The target was a DUF3806 domain-containing protein from Micrococcaceae.

Target sequence: MARRDTQVFYPSYQGLVTKLLDRSWTVDDGMDADQLQQLVESSIAAEQLQTRGLDATFQAIAPLALQEFYLALGVSEMMETNHFFFDPDELEVRDDMVMFVEDADESTVWGVPIDQTSLPDPIAFRRTVGADEPDHAGTWETTEMTVSELITDILTWNYSEDDVD

Starting nanobody, numbered sequentially along the chain: QVQLVETGGGLVQAGGSLRLSCATSGFTFPPRKQGWYRQAPGKERELVASIIRNGLIVYADSVKGRFTISRDNAKNTISLEMNSLKPDDTAVYYCNIRLSISRREQNWGQGTQVTVSS

Here is the predicted structure of the unmutated complex.
Amino acid sequence: MARRDTQVFYPSYQGLVTKLLDRSWTVDDGMDADQLQQLVESSIAAEQLQTRGLDATFQAIAPLALQEFYLALGVSEMMETNHFFFDPDELEVRDDMVMFVEDADESTVWGVPIDQTSLPDPIAFRRTVGADEPDHAGTWETTEMTVSELITDILTWNYSEDDVD
Amino acid sequence: QVQLVETGGGLVQAGGSLRLSCATSGFTFPPRKQGWYRQAPGKERELVASIIRNGLIVYADSVKGRFTISRDNAKNTISLEMNSLKPDDTAVYYCNIRLSISRREQNWGQGTQVTVSS
Repeated sequence: MARRDTQVFYPSYQGLVTKLLDRSWTVDDGMDADQLQQLVESSIAAEQLQTRGLDATFQAIAPLALQEFYLALGVSEMMETNHFFFDPDELEVRDDMVMFVEDADESTVWGVPIDQTSLPDPIAFRRTVGADEPDHAGTWETTEMTVSELITDILTWNYSEDDVD
Repeated sequence: QVQLVETGGGLVQAGGSLRLSCATSGFTFPPRKQGWYRQAPGKERELVASIIRNGLIVYADSVKGRFTISRDNAKNTISLEMNSLKPDDTAVYYCNIRLSISRREQNWGQGTQVTVSS
């Protein structure tokens, strides 16, 4: 059970290590499942949802595609290159979006609607913040990619400008 | 005011060891994330090792097995024990601390030079 026999996205994430870093994936690239659950349930998002009287469990905050990203790659250097994936305890809700990655300038952040986290691989949204509108609720727009597609796209972009490794 | 002071850099022969230390002050412990970064001439600054608040540690692939990051909460100090040093490890090493989720609010030390000669 703690096994990955039914993992949907995990093998694809493991494959990114070989494809982008030209090395084998190892178990040390990912997080332990119990540790991941503890971190998400102690996150900023969990505190925010608890304060609102909403479901703040691991499953209510992180969709499966994001959970499997942390399980496969959450202790790898891929977490912090030209894009900064939030550590699980840093997951945060803003405008009813669970934010999970941002670019290096913090000018764009990506998230998923909190009411869609029960879907395995929901569509990701982005918010680009100009200097003048940091709190504008209407600035979220669809990426037209799912969480797993967005993560793959970001990581592929991050390693395409420099030599592998 | 947050202050970070790196010490322990220097010149060392390949295969040797150094221990870097970062004394921190001016913030309420614990920070969200702390770590060591390095920048070699002509390259972008890169992660070497980091510790998040709960103790989870991430290492760059290039240093795994050779470098060890540690934290002393009583002294507000983070350290980087560097063993089996290679000329490719030559860089300015920076201590970094982040108090919030925002990367723009990171705090950097002045850096300490590590030079590994063959």

Every structure and outcome described here came from a prediction model, and no binding was measured.

The first step was Ile52→Thr + Ile57→Leu + Arg103→Gln + Glu105→Pro. In CDR2, Ile52 had grazed target Leu39, Asp87 and Asp89, and Ile57 target Val75. In CDR3, Arg103 had packed against target Phe84, paired with Glu102 and made a backbone hydrogen bond to Glu106, while Glu105 had no stable partner. Predicted affinity was higher, and the variant became the incumbent, the best design so far. The pose shifted: Thr52 rested on target Asp87, Gln103 lost its contacts, and Leu57 and Pro105 touched only lightly. Binder Lys33 and Leu47 gained packing on target Glu80, although CDR3 lost hydrogen bonds to target Glu106. Removing a glutamate may have suited this acidic surface, but no single mutation could be credited.

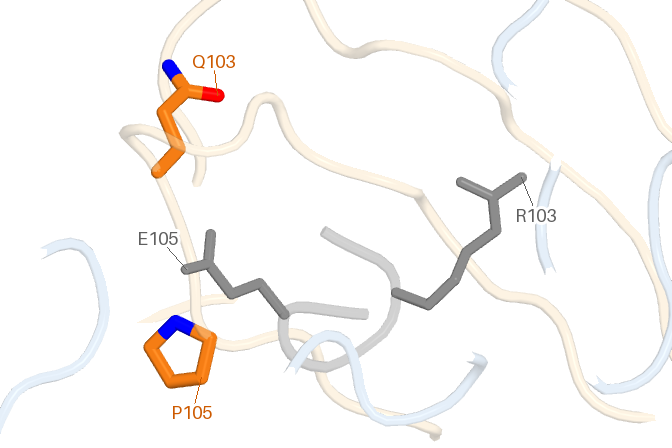
Arg103→Gln and Glu105→Pro, with old side chains gray and new ones orange; target residues, blue in the close-ups, are too distant to appear here. Throughout, dashed lines are the polar contacts of just the one model drawn; only those that persist from model to model count as bonds in the text.

Ile101→Ala shortened a CDR3 side chain that had packed against target Phe86 and Met99. The variant was inferior by the score. Alanine only brushed target Ile44, Phe86 and Glu92, and despite new contacts farther along CDR3, hydrogen bonds were lost from the binder's Lys33 backbone to target Glu90 and from its Ser50 to target Glu80. The lost packing apparently went uncompensated.

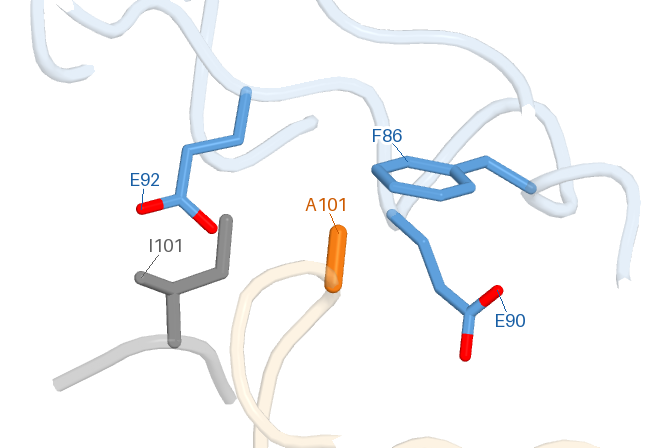
Ile101→Ala beside target Phe86, Glu90 and Glu92.

In CDR2, Leu56→Tyr replaced a residue that lay against target Val75. Predicted affinity fell, and the model could not place the binder reliably. A long aromatic side chain with a polar tip may have fitted this small hydrophobic contact poorly.

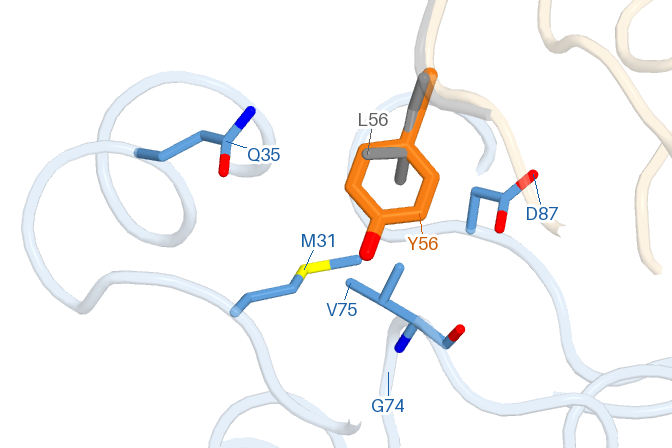
Leu56→Tyr with target Met31, Gln35, Val75 and Asp87.

Arg53→Gln neutralized a CDR2 residue at the fringe of target Ile44, Asp89 and Glu90. The score put this variant below the incumbent. Glutamine found no lasting partner, and the backbone bond from binder Lys33 to target Glu90 disappeared. Even without a salt bridge, the arginine's charge had probably been useful near two carboxylates.

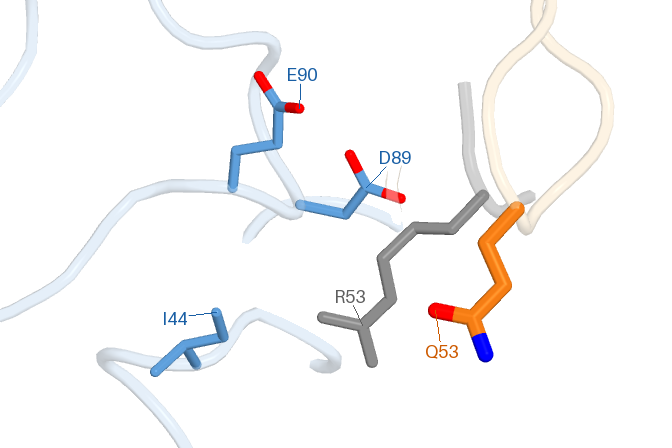
Arg53→Gln near target Ile44, Asp89 and Glu90.

The next step, Ile101→Asn, put a polar group where isoleucine had met target Phe86 and Met99. Predicted affinity was lower. Asparagine lay against target Glu92 instead, and binder Lys33 and Ser50 lost contacts in the target's Glu80 and Glu90 region. As with alanine, the hydrophobic contact seemed to have been given up for too little in return.

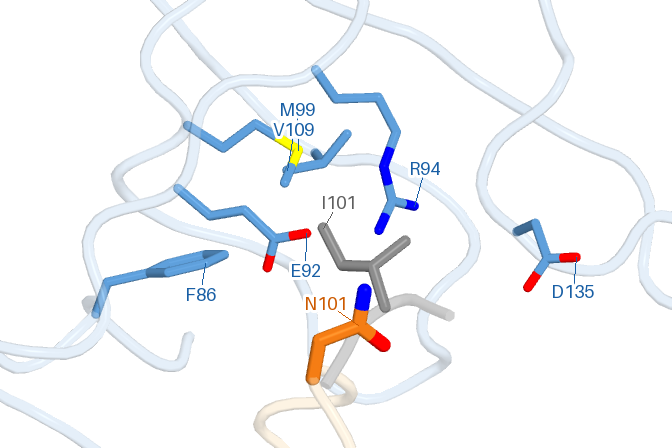
Ile101→Asn among target Phe86, Glu92, Arg94 and Met99.

Val58→Trp enlarged another CDR2 residue that packed on target Val75. This design was inferior by the score and had no dependable pose. The indole ring was probably too bulky for the space that valine had occupied.

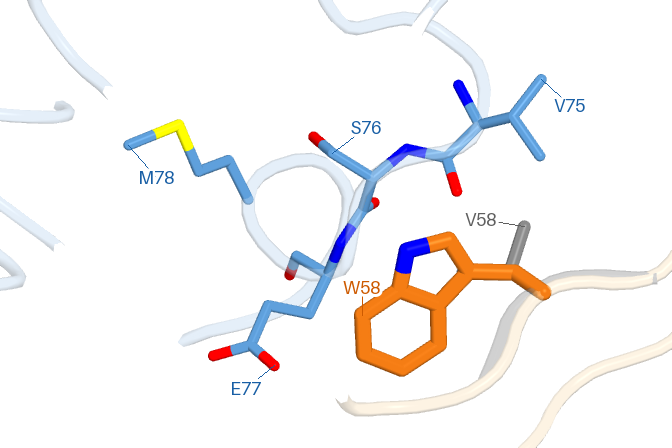
Val58→Trp alongside target Val75, Ser76, Glu77 and Met78.

Arg98→Tyr altered a CDR3 residue that lay on target Phe84 and formed a salt bridge with Glu102. Predicted affinity dropped sharply, and the binding mode became uncertain. Tyrosine can pack against a phenyl ring but cannot form an ion pair, which suggested that the charge mattered.

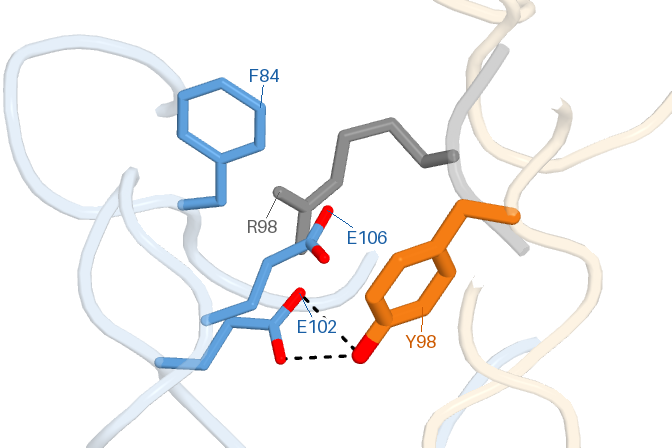
Arg98→Tyr with target Phe84, Glu102 and Glu106.

Ile101→Pro returned to the residue facing target Phe86 and Met99. The result was again a lower predicted affinity. Proline kept the Phe86 contact but not the one with Met99, and binder Lys33 lost its backbone bond to target Glu90. Less packing and a more restricted backbone could both have contributed.

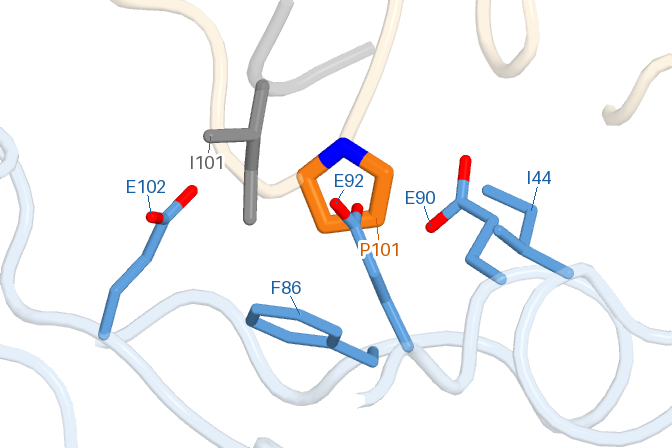
Ile101→Pro near target Phe86, Glu90, Glu92 and Glu102.

Ile101→Pro + Pro105→Asp combined that substitution with a change to a CDR3 residue that skimmed target Glu106. The pair was far inferior by the score, with no reliable pose. Since the proline alone had cost less, the aspartate probably added to the damage, perhaps through repulsion from the target's acidic loop.

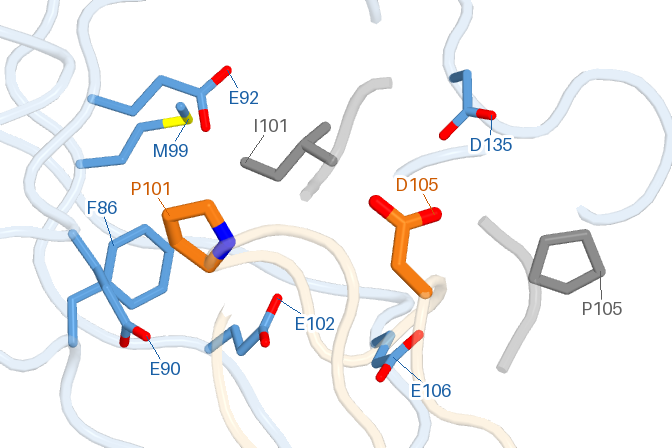
Ile101→Pro and Pro105→Asp with target Phe86, Met99, Glu102 and Glu106.

Val58→Ile added one carbon to the side chain resting on target Val75. Predicted affinity rose, and this variant became the incumbent. Isoleucine kept the same partner, and no other contact changed. It plausibly filled the space a little better while preserving valine's branched shape, which tryptophan had not.

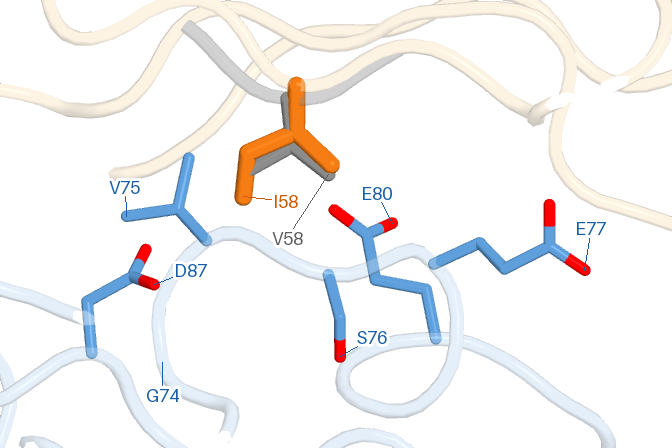
Val58→Ile with target Val75, Ser76, Glu77 and Glu80.

The following step was Thr52→Val + Arg98→Tyr + Ser100→Gly + Pro105→Arg. Thr52 had packed on target Asp87, and Arg98 had engaged target Phe84 and Glu102; Ser100 and Pro105 had only grazed target Glu92 and Glu106, respectively. Predicted affinity was much lower, and no trustworthy pose emerged. Arg98→Tyr had been very costly alone, so little could be concluded about its companions.

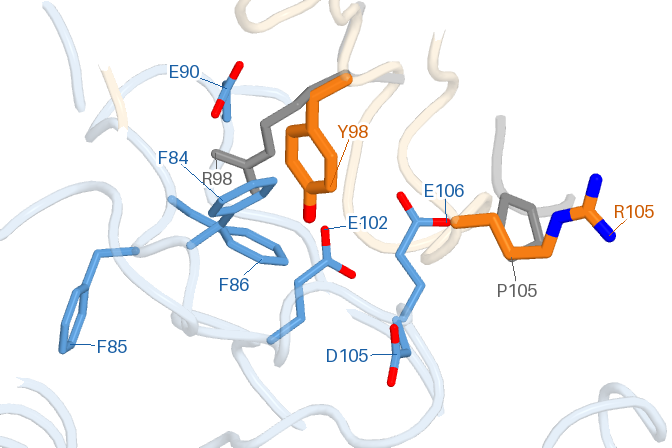
Arg98→Tyr and Pro105→Arg with target Phe84, Phe86, Glu102 and Glu106.

Arg32→Lys + Tyr59→Asn + Ser102→Arg + Pro105→Tyr spanned all three CDRs. Arg32 had lain against target Glu90, Tyr59 and Pro105 had lightly touched target Glu77 and Glu106, and Ser102 had no regular partner. By the score, the variant was greatly inferior. The model did not settle on a pose, so contacts offered no explanation. Evidently, adding positive charge did not guarantee a predicted gain against this acidic target.

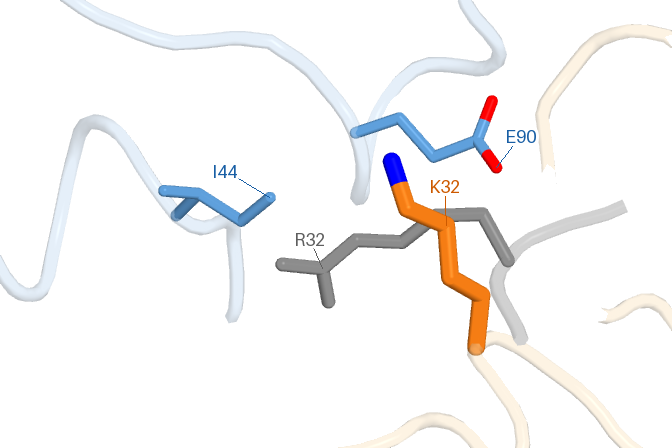
Arg32→Lys beside target Ile44 and Glu90.

Arg98→Tyr was then made alone in the incumbent carrying Ile58, where the arginine still contacted target Phe84 and Glu102. Once more, predicted affinity fell steeply and the pose was unresolved. The repeat strengthened the inference that this position needed a positive charge.

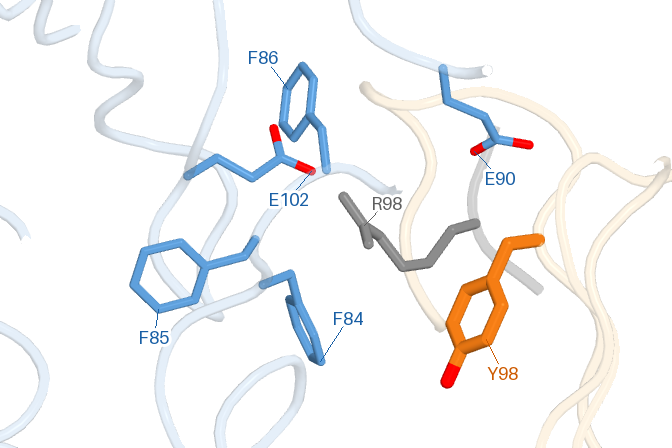
Arg98→Tyr with target Phe84, Phe86, Glu90 and Glu102.

Ile101→Gly removed altogether the side chain that packed on target Phe86 and Met99. Predicted affinity was much higher, and the variant took over as incumbent. Glycine made no steady contact, but the pose shifted. Binder Arg98 exchanged its salt bridge with target Glu102 for one with Glu80, binder Arg104 packed on target Ala104, and binder Pro105 on target Phe84. Because alanine, asparagine and proline had all scored below isoleucine, small size alone was an unlikely explanation. Glycine's backbone freedom may have allowed an arrangement that more than repaid the lost packing, although those other substitutions had been made before Ile58 was present.

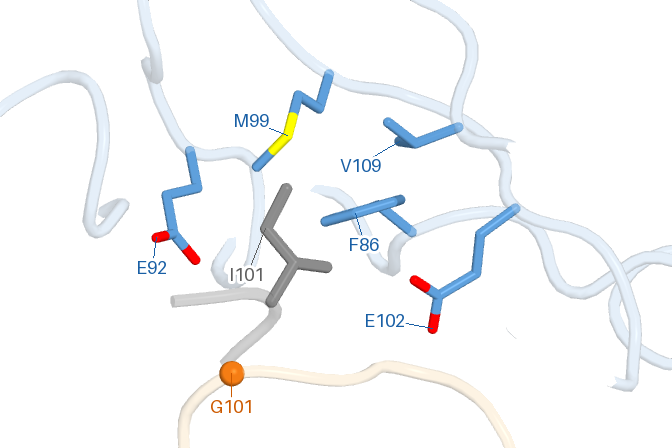
Ile101→Gly with target Phe86, Glu92, Met99 and Glu102.

Pro30→Asp + Leu56→Ile came next. Pro30, in CDR1, had no stable target contact, and Leu56 by now only brushed target Met31 and Gln35. The pair was superior by the score and was carried forward. Asp30 also stayed clear of the target, whereas Ile56 packed on target Val75. That restored hydrophobic contact was a plausible cause, but neither mutation was tested alone.

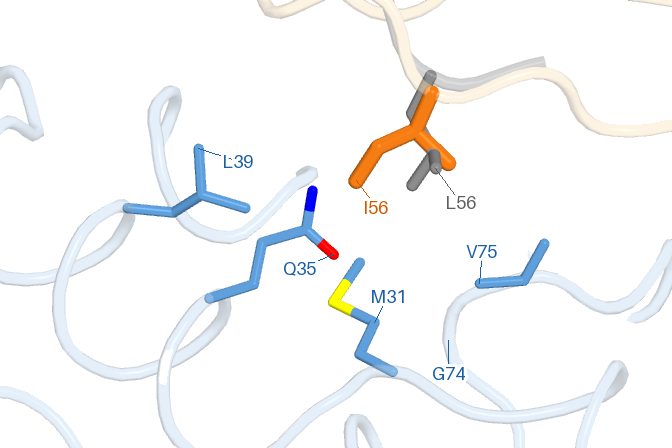
Leu56→Ile with target Met31, Gln35, Leu39 and Val75.

Thr52→Leu placed a larger, nonpolar side chain where threonine rested on target Asp87. A large loss of predicted affinity followed. Leucine still touched Asp87, but binder Lys33 lost its packing on target Glu80, and binder Ser50 and Ser102 lost hydrogen bonds to target Glu80 and Glu102, respectively. A bulky hydrocarbon beside a carboxylate probably disturbed the surrounding polar network.

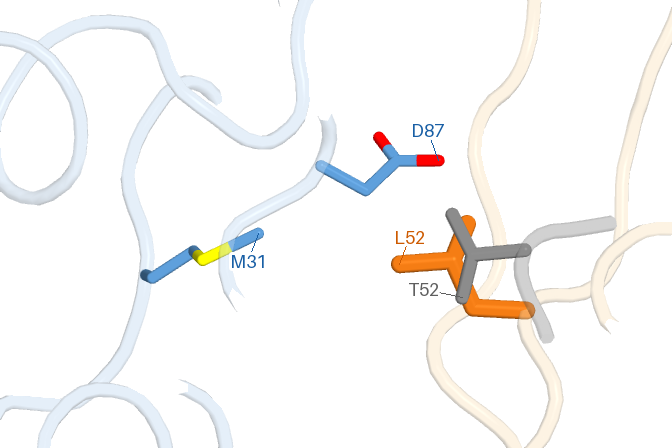
Thr52→Leu beside target Met31 and Asp87.

Another step combined Phe29→Ser + Arg32→Lys + Lys33→Arg + Ser102→Gly. Phe29 had no steady contact, Arg32 paired with target Glu90, Lys33 bridged target Glu80 and Asp87, and Ser102 hydrogen-bonded to target Glu102. Predicted affinity was lower. Arg33 kept both salt bridges and Lys32 paired with target Glu92 instead, but Gly102 made no contact. In the shifted pose, binder Gln103 lost its hold on target Phe86 and Glu102, and binder Asp61 its packing on target Glu77. The weakened CDR3 contacts may have been responsible, though the four effects could not be separated.

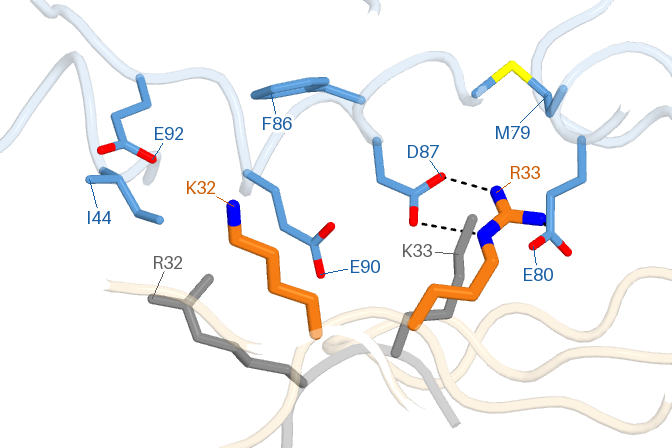
Lys33→Arg and Arg32→Lys with target Glu80, Asp87, Glu90 and Glu92.

The best design overall carried Pro30→Asp + Ile52→Thr + Leu56→Ile + Ile57→Leu + Val58→Ile + Ile101→Gly + Arg103→Gln + Glu105→Pro. It was far superior to the starting nanobody by the score, and its interface was predicted with confidence.

Final sequence: QVQLVETGGGLVQAGGSLRLSCATSGFTFDPRKQGWYRQAPGKERELVASITRNGILIYADSVKGRFTISRDNAKNTISLEMNSLKPDDTAVYYCNIRLSGSQRPQNWGQGTQVTVSS

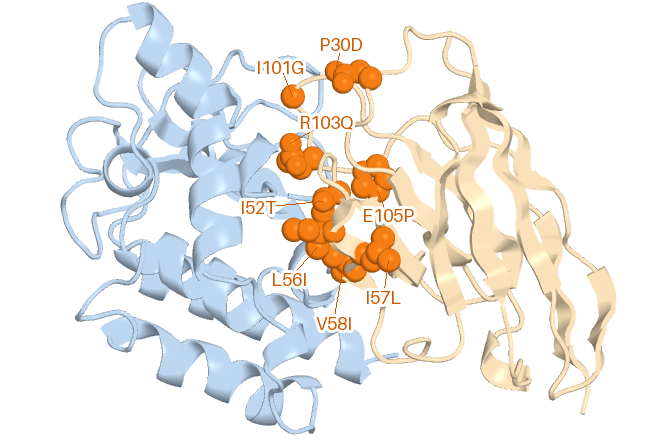
The final complex, with the target pale blue, the binder pale orange and the side chains that differ from the start as orange spheres.

Against this target, the predictions favored well-placed positive charges. Target Glu80 was the hub, forming salt bridges with binder Lys33 and Arg98 and hydrogen bonds with Tyr37 and Ser50. Binder Lys33 also paired with target Asp87, while binder Arg32 and Arg53 met target Glu90. In the framework, binder Asp61 supplied the opposite charge for target Arg23.

The predictions also favored compact side chains in CDR2: branched hydrophobic residues at 56 and 58 against target Val75, and a small polar threonine at 52 against target Asp87. In CDR3 they favored glycine at 101, with binder Gln103 and Pro105 lying on target Phe84, and binder Ser102 and Arg104 engaging target Glu102. The changes they disfavored were large aromatics at 56 or 58, leucine at 52, loss of arginine at 53 or 98, alanine, asparagine or proline at 101, and probably an acidic residue at 105.